Engineer: The target is a histidine phosphatase family protein: MYLARHGETEWSRNGRHTSHTDLPLTPEGEAQAQVLRLRLSGLSFDAVYSSPLQRAARSAEIAGFPDPRVTPLLREFDYGEYEGVTTREIHARRPGWELYKDGCPGGETPAQVYTRALEFIQICETTGGRVLAFAHGHILRAVAVAWLRLDIAAAAGLQLDVATLNRLREDPDHGRLLAMWNAP

The starting nanobody, numbered sequentially, is: QVQLVESGGGLVQAGDSLRVSCAGSGFSFKDYALGWFRQAPGKEREFVASIAWTGDTDYADSVRGRFTISRDNAESMMYLQMNSLKPEDTAVYYCAAAATTTTLRLRPSEVDYWGQGTQVTVSS

Computed backbone of the complex, before any changes:
Amino acid sequence: MYLARHGETEWSRNGRHTSHTDLPLTPEGEAQAQVLRLRLSGLSFDAVYSSPLQRAARSAEIAGFPDPRVTPLLREFDYGEYEGVTTREIHARRPGWELYKDGCPGGETPAQVYTRALEFIQICETTGGRVLAFAHGHILRAVAVAWLRLDIAAAAGLQLDVATLNRLREDPDHGRLLAMWNAP
Amino acid sequence: QVQLVESGGGLVQAGDSLRVSCAGSGFSFKDYALGWFRQAPGKEREFVASIAWTGDTDYADSVRGRFTISRDNAESMMYLQMNSLKPEDTAVYYCAAAATTTTLRLRPSEVDYWGQGTQVTVSS
Repeated sequence: MYLARHGETEWSRNGRHTSHTDLPLTPEGEAQAQVLRLRLSGLSFDAVYSSPLQRAARSAEIAGFPDPRVTPLLREFDYGEYEGVTTREIHARRPGWELYKDGCPGGETPAQVYTRALEFIQICETTGGRVLAFAHGHILRAVAVAWLRLDIAAAAGLQLDVATLNRLREDPDHGRLLAMWNAP
Repeated sequence: QVQLVESGGGLVQAGDSLRVSCAGSGFSFKDYALGWFRQAPGKEREFVASIAWTGDTDYADSVRGRFTISRDNAESMMYLQMNSLKPEDTAVYYCAAAATTTTLRLRPSEVDYWGQGTQVTVSS
């Protein structure tokens, strides 16, 4: 299972939490998706998935996958009242706030996102073969943690930059692996 | 456990109305495309209606204007209101859920979960 975070948007560039706000890629974000195309060249996939949000779908298109299977299971952690706000601004009001512990008021809880991640993993396992998914920073961390059967709190320790490629696989001898993470 | 449970089927006369329901549990209901399919004896299962997670709908030409699909995400329910029923509408009606789609019209190959079906019989 290959996982790609979408390219840069205005809000990823300035650290603003983005979930349902349907921002386009910046020109740099489009350039990053062209680099993803080069890194994905020579790989074939039995299925390609995308979040319905344009930043993910456009990244998929530019990377050479114009017709992905779209699913809202891959949409970003719903930030609710924290949509468009920075972590610094949240901490000014709630200094102990942690996304994977506290969730977002009016948005999702960590448990809800973990459940969606498990459902997406099940869809990929039913499809079988090599799969590729284009999505967002926190949902992809949740997929990785759910793949490893870890508590959702472990996602806080995973850095995931825009336009990076990640790989989850199963090894006959070692079981479920995080084989590649945050690769430029 | 994922479950889709249909209800509201029965025997009606041509021209009558009937509403069938589908209760979903064990999955993120609001994040799935939903649909109704039907199967008459000796026939292949055919598309009736779909409703995306966005609320956008599509219908088979044979039911367009007579049937209305809807969803209630808060109650995890999907409905099919069937008006002006014809004997040709006689079938087992199945609810369906799909996490992934390529178009608005739901295809059987995209369906992740099927219900057990409810019988609708329209007598002349």

Analyst: Every structure and outcome here is computed, with nothing measured in an assay.

Engineer: Is the Y32S, A99K variant predicted to bind less well than the starting design, our first reference?

Analyst: Yes, far less well, with no reliable pose. In the reference, binder Tyr32 in CDR1 hydrogen-bonds to the target's helical Glu119. Binder Ala99 in CDR3 makes a backbone hydrogen bond to target Thr71 and rests against Ile123. Serine may be too short, or lysine too bulky.

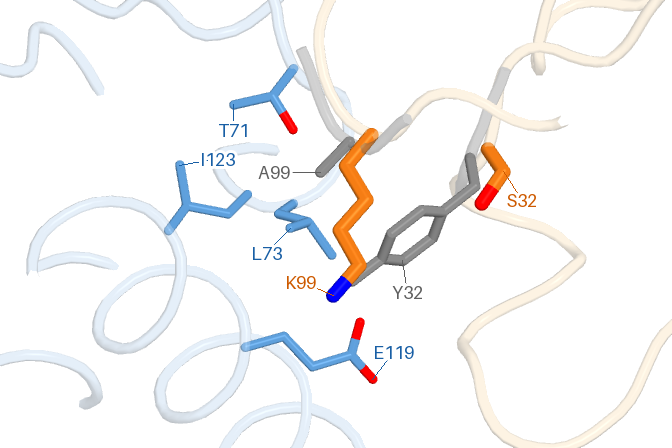
Y32S and A99K near target Thr71, Glu119 and Ile123, with old side chains gray, new ones orange and target residues blue. Only one of the repeated predictions is pictured each time, with dashes for its possible hydrogen bonds; a bond that most other predictions lack is treated as absent in the text.

Engineer: Is S28D with D31Y predicted to be better, worse or tied?

Analyst: Far worse, without a trustworthy pose. In CDR1, Ser28 normally hydrogen-bonds to target Glu119 through backbone and side chain, while Asp31 touches target Pro72 and forms a salt bridge with Arg75. Either substitution could be responsible.

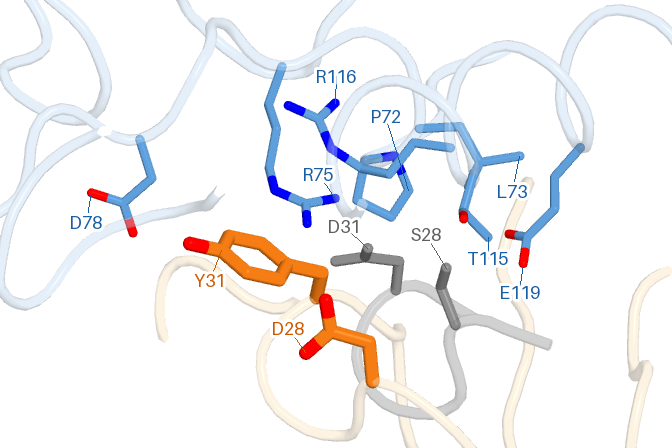
S28D and D31Y near target Pro72, Arg75 and Glu119.

Engineer: Would S28E alone weaken predicted binding?

Analyst: Yes, greatly, and no dependable pose emerges. Glutamate replaces a small hydrogen-bond donor with a negative charge, which target Glu119 probably repels.

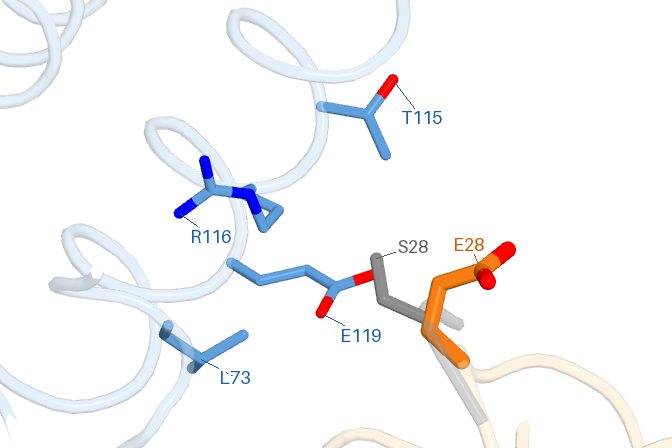
S28E near target Arg116 and Glu119.

Engineer: Does D31Y alone bind less well in the prediction?

Analyst: No, it binds better and becomes the reference. The salt bridge goes, but the ring lies against target Pro72, Arg75 and Arg116, and the hydroxyl bonds to target Glu108. Broader packing plausibly outweighs the lost charge pair. Binder Lys30 also no longer sits near the like-charged Arg75, though binder Ala99 loses Ile123. This points to S28D as the trouble in the earlier pair.

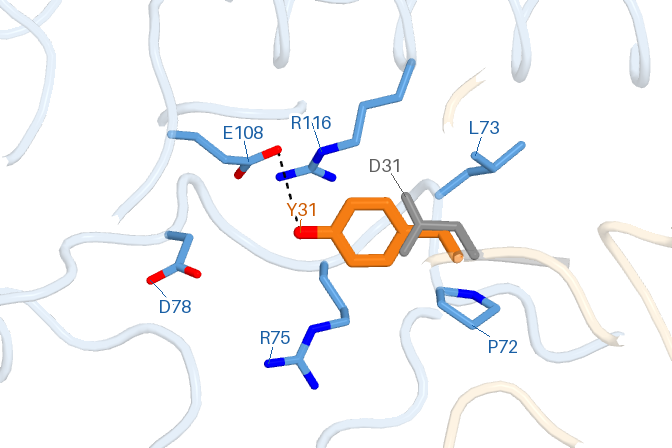
D31Y among target Pro72, Arg75, Glu108 and Arg116.

Engineer: How would you tag W53I: better, worse or tie?

Analyst: Worse, as modelled. Binder Trp53 in CDR2 covers target loop residues Pro72 and Arg75, whereas isoleucine keeps only Pro72. Losing Arg75 is the likely cost.

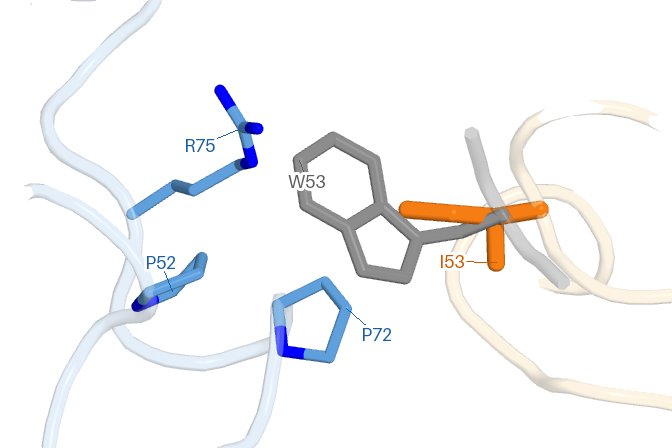
W53I beside target Pro72 and Arg75.

Engineer: Is Y32S with T102S expected to make a weaker binder?

Analyst: Yes, much weaker, with no credible pose. In this reference, Tyr32 touches target Leu73 as well as bonding to Glu119, while Thr102 in CDR3 has no stable contact. That makes the tyrosine's loss the likelier cause, though it isn't isolated.

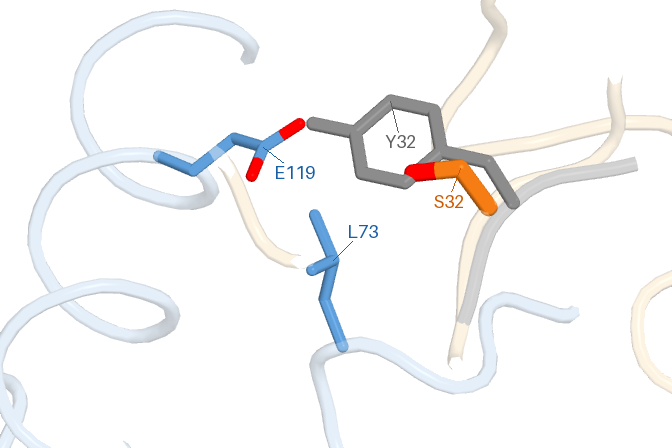
Y32S near target Leu73 and Glu119.

Engineer: Does Y31V bind less well than the reference?

Analyst: Yes, by prediction. Valine keeps target Pro72 and Arg116 and adds Leu73, but gives up Arg75 and Glu108. Binder Tyr32 also loses Leu73. Valine may be too small for this site.

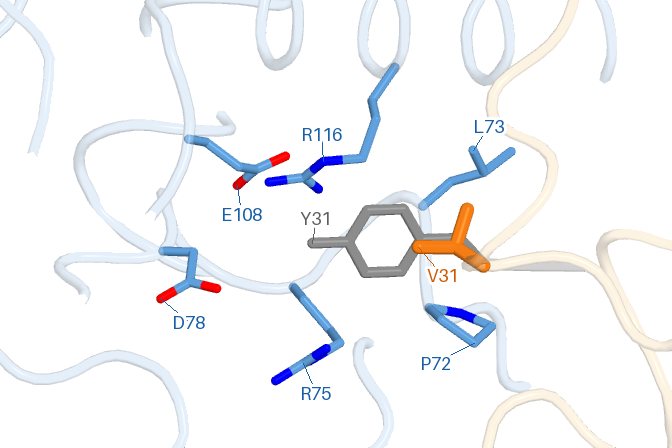
Y31V among target Pro72, Leu73, Arg75, Glu108 and Arg116.

Engineer: Better, worse or tie for F27R?

Analyst: Far worse in the prediction, which finds no convincing pose. Binder Phe27 only grazes target Glu119, so the contacts don't explain this. The ring may support the shape of CDR1.

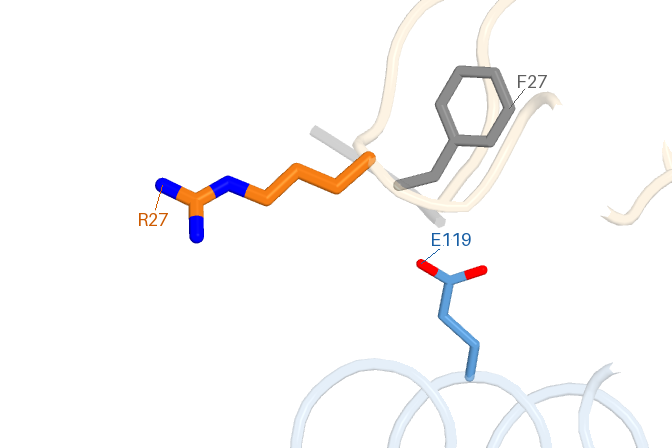
F27R near target Glu119.

Engineer: Might Y32E weaken the binder?

Analyst: Yes, predicted binding drops sharply and the pose becomes uncertain. The substitution removes the ring against target Leu73 and the hydroxyl bonded to Glu119. It probably also brings two negative charges together.

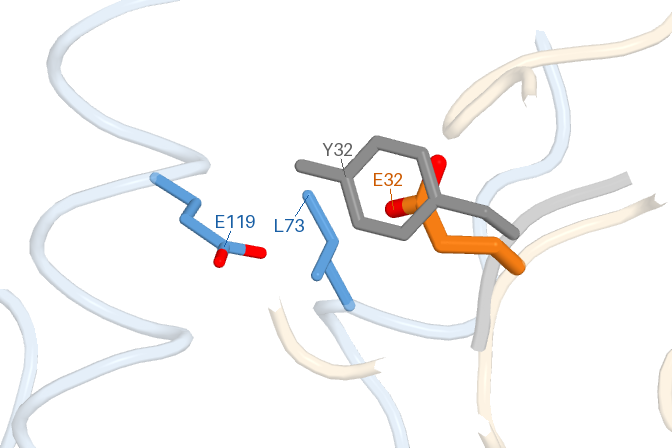
Y32E near target Leu73 and Glu119.

Engineer: Is Y31L predicted to bind less well?

Analyst: No, about as well, so Tyr31 stays. Leucine touches target Pro72, Leu73 and Arg116, and binder Ala99 regains Ile123. The Glu108 hydrogen bond therefore looks dispensable. Leucine contacts the same residues as valine, so its extra bulk may be what separates them.

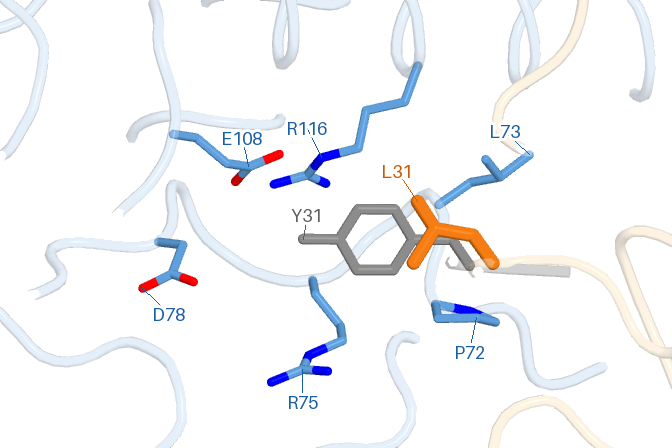
Y31L among target Pro72, Leu73, Arg75, Glu108 and Arg116.

Engineer: Which tag fits S28R with T100L?

Analyst: Far worse, as computed, with no settled pose. The reference has Ser28 bonded to target Glu119, and Thr100 in CDR3 against target Tyr49 and Arg69. Arginine complements Glu119 in charge but may not fit where serine does. Leucine's share is unknown.

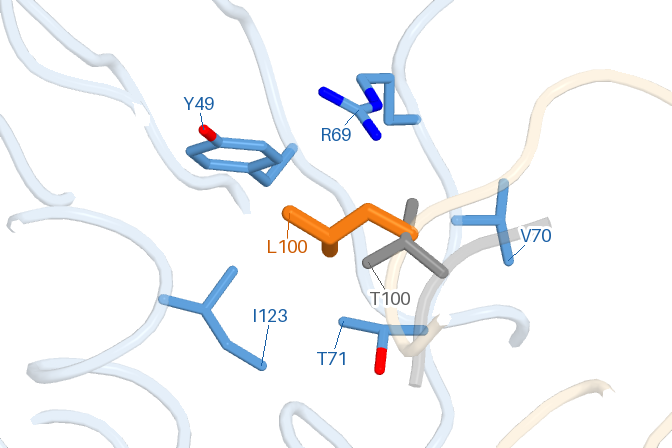
T100L near target Tyr49, Arg69 and Ile123.

Engineer: Would F27L with A99E give a weaker binder?

Analyst: Yes, far weaker in the model, and the pose is unreliable. Binder Phe27 hardly meets the target, while Ala99 bonds to target Thr71 through its backbone and touches Leu73. Glutamate may be too large and polar there, or CDR1 may need its phenylalanine.

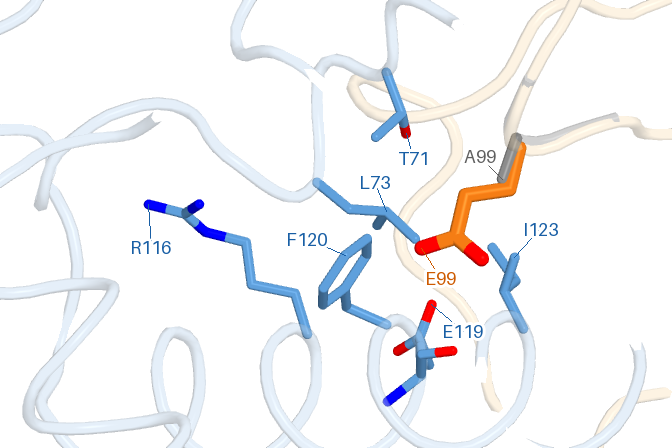
A99E overlaid on the earlier design's pose, near target Thr71, Leu73, Glu119 and Ile123.

Engineer: Does K30R with W53E bind less well?

Analyst: No, it is predicted to bind better and becomes the reference. Binder Lys30 has no lasting contact, whereas Arg30 forms a salt bridge with target Asp78. Binder Glu53 keeps target Pro72 and, unlike isoleucine, engages Arg75, now through a salt bridge. Binder Tyr31 also gains packing against Glu108. Matching both loop charges plausibly helps, but neither substitution can take sole credit.

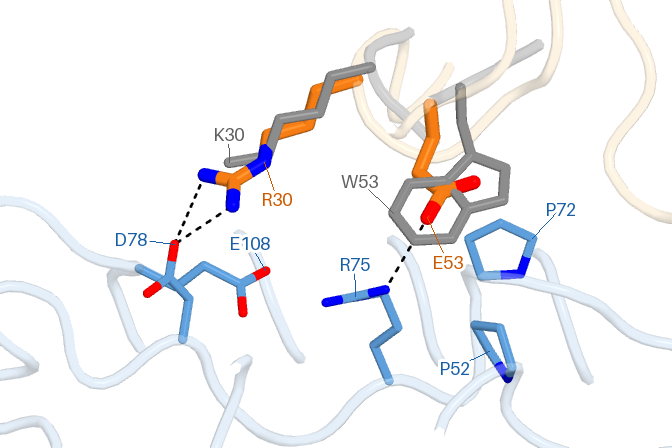
K30R and W53E near target Pro72, Arg75 and Asp78.

Engineer: Is T100I better, worse or tied?

Analyst: A predicted tie, so the reference stands. Threonine here touches target Arg69, while isoleucine touches Tyr49 and Ile123 instead. It seems to be an even trade.

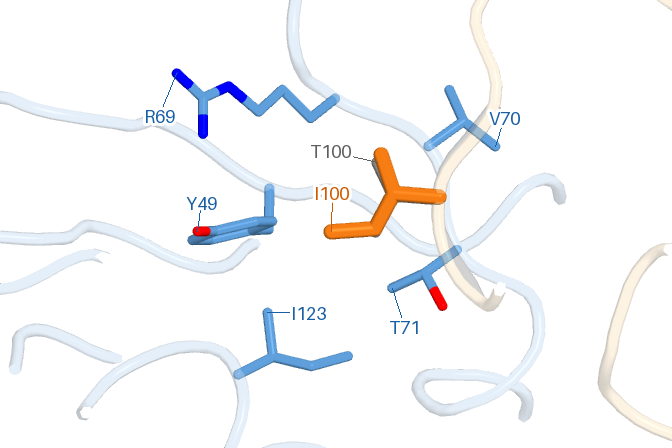
T100I near target Tyr49, Arg69 and Ile123.

Engineer: Would Y31F, T100I and P108L together weaken binding?

Analyst: No, they strengthen predicted binding, and all are kept. Phe31 loses the hydrogen bond but retains packing against target Pro72, Arg75, Glu108 and Arg116. Ile100 now touches target Tyr49 and Ile123 as well as Arg69. Binder position 108 in CDR3 has no consistent contact before or after. Since T100I alone ties, the gain probably involves the other substitutions, but the contacts don't show how.

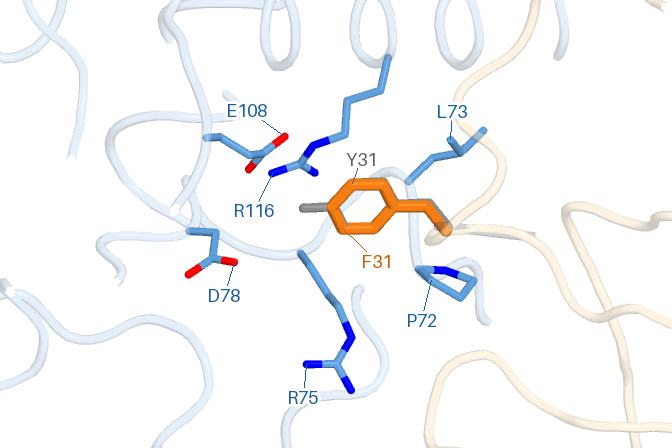
Y31F among target Pro72, Arg75, Glu108 and Arg116.

Engineer: Which design is best overall?

Analyst: That last variant, carrying K30R, D31F, W53E, T100I and P108L. It is predicted to bind far better than the start, with a confidently modelled interface.

Its sequence is: QVQLVESGGGLVQAGDSLRVSCAGSGFSFRFYALGWFRQAPGKEREFVASIAETGDTDYADSVRGRFTISRDNAESMMYLQMNSLKPEDTAVYYCAAAAITTTLRLRLSEVDYWGQGTQVTVSS

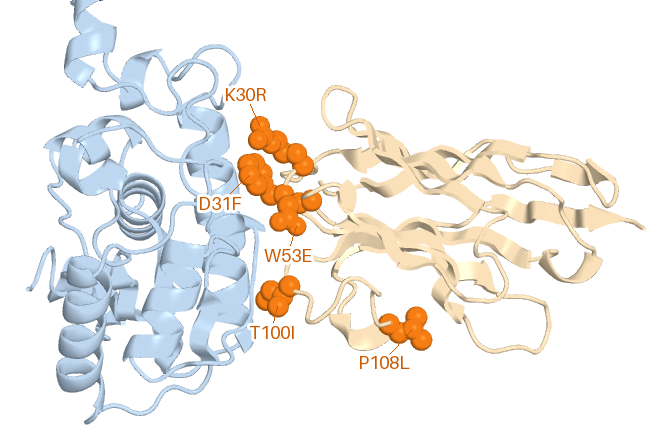
The final complex, with the target pale blue, the binder pale orange and side chains that differ from the start as orange spheres.

Engineer: What does this target want from a binder?

Analyst: The predictions favor Ser28 and Tyr32 as hydrogen-bond donors to target Glu119, and a large aromatic or leucine at binder position 31, against target Pro72 and Arg116. They favor binder Arg30 and Glu53 together, pairing with target Asp78 and Arg75. In CDR3, they support keeping the small Ala99 beside target Thr71 and Leu73, with threonine or isoleucine at 100.

They disfavor acidic side chains at binder positions 28 and 32, valine at 31 and isoleucine at 53. Phe27 is best left alone despite its slight contact, and every variant with a long, charged residue at 99 fares poorly, though always alongside another substitution.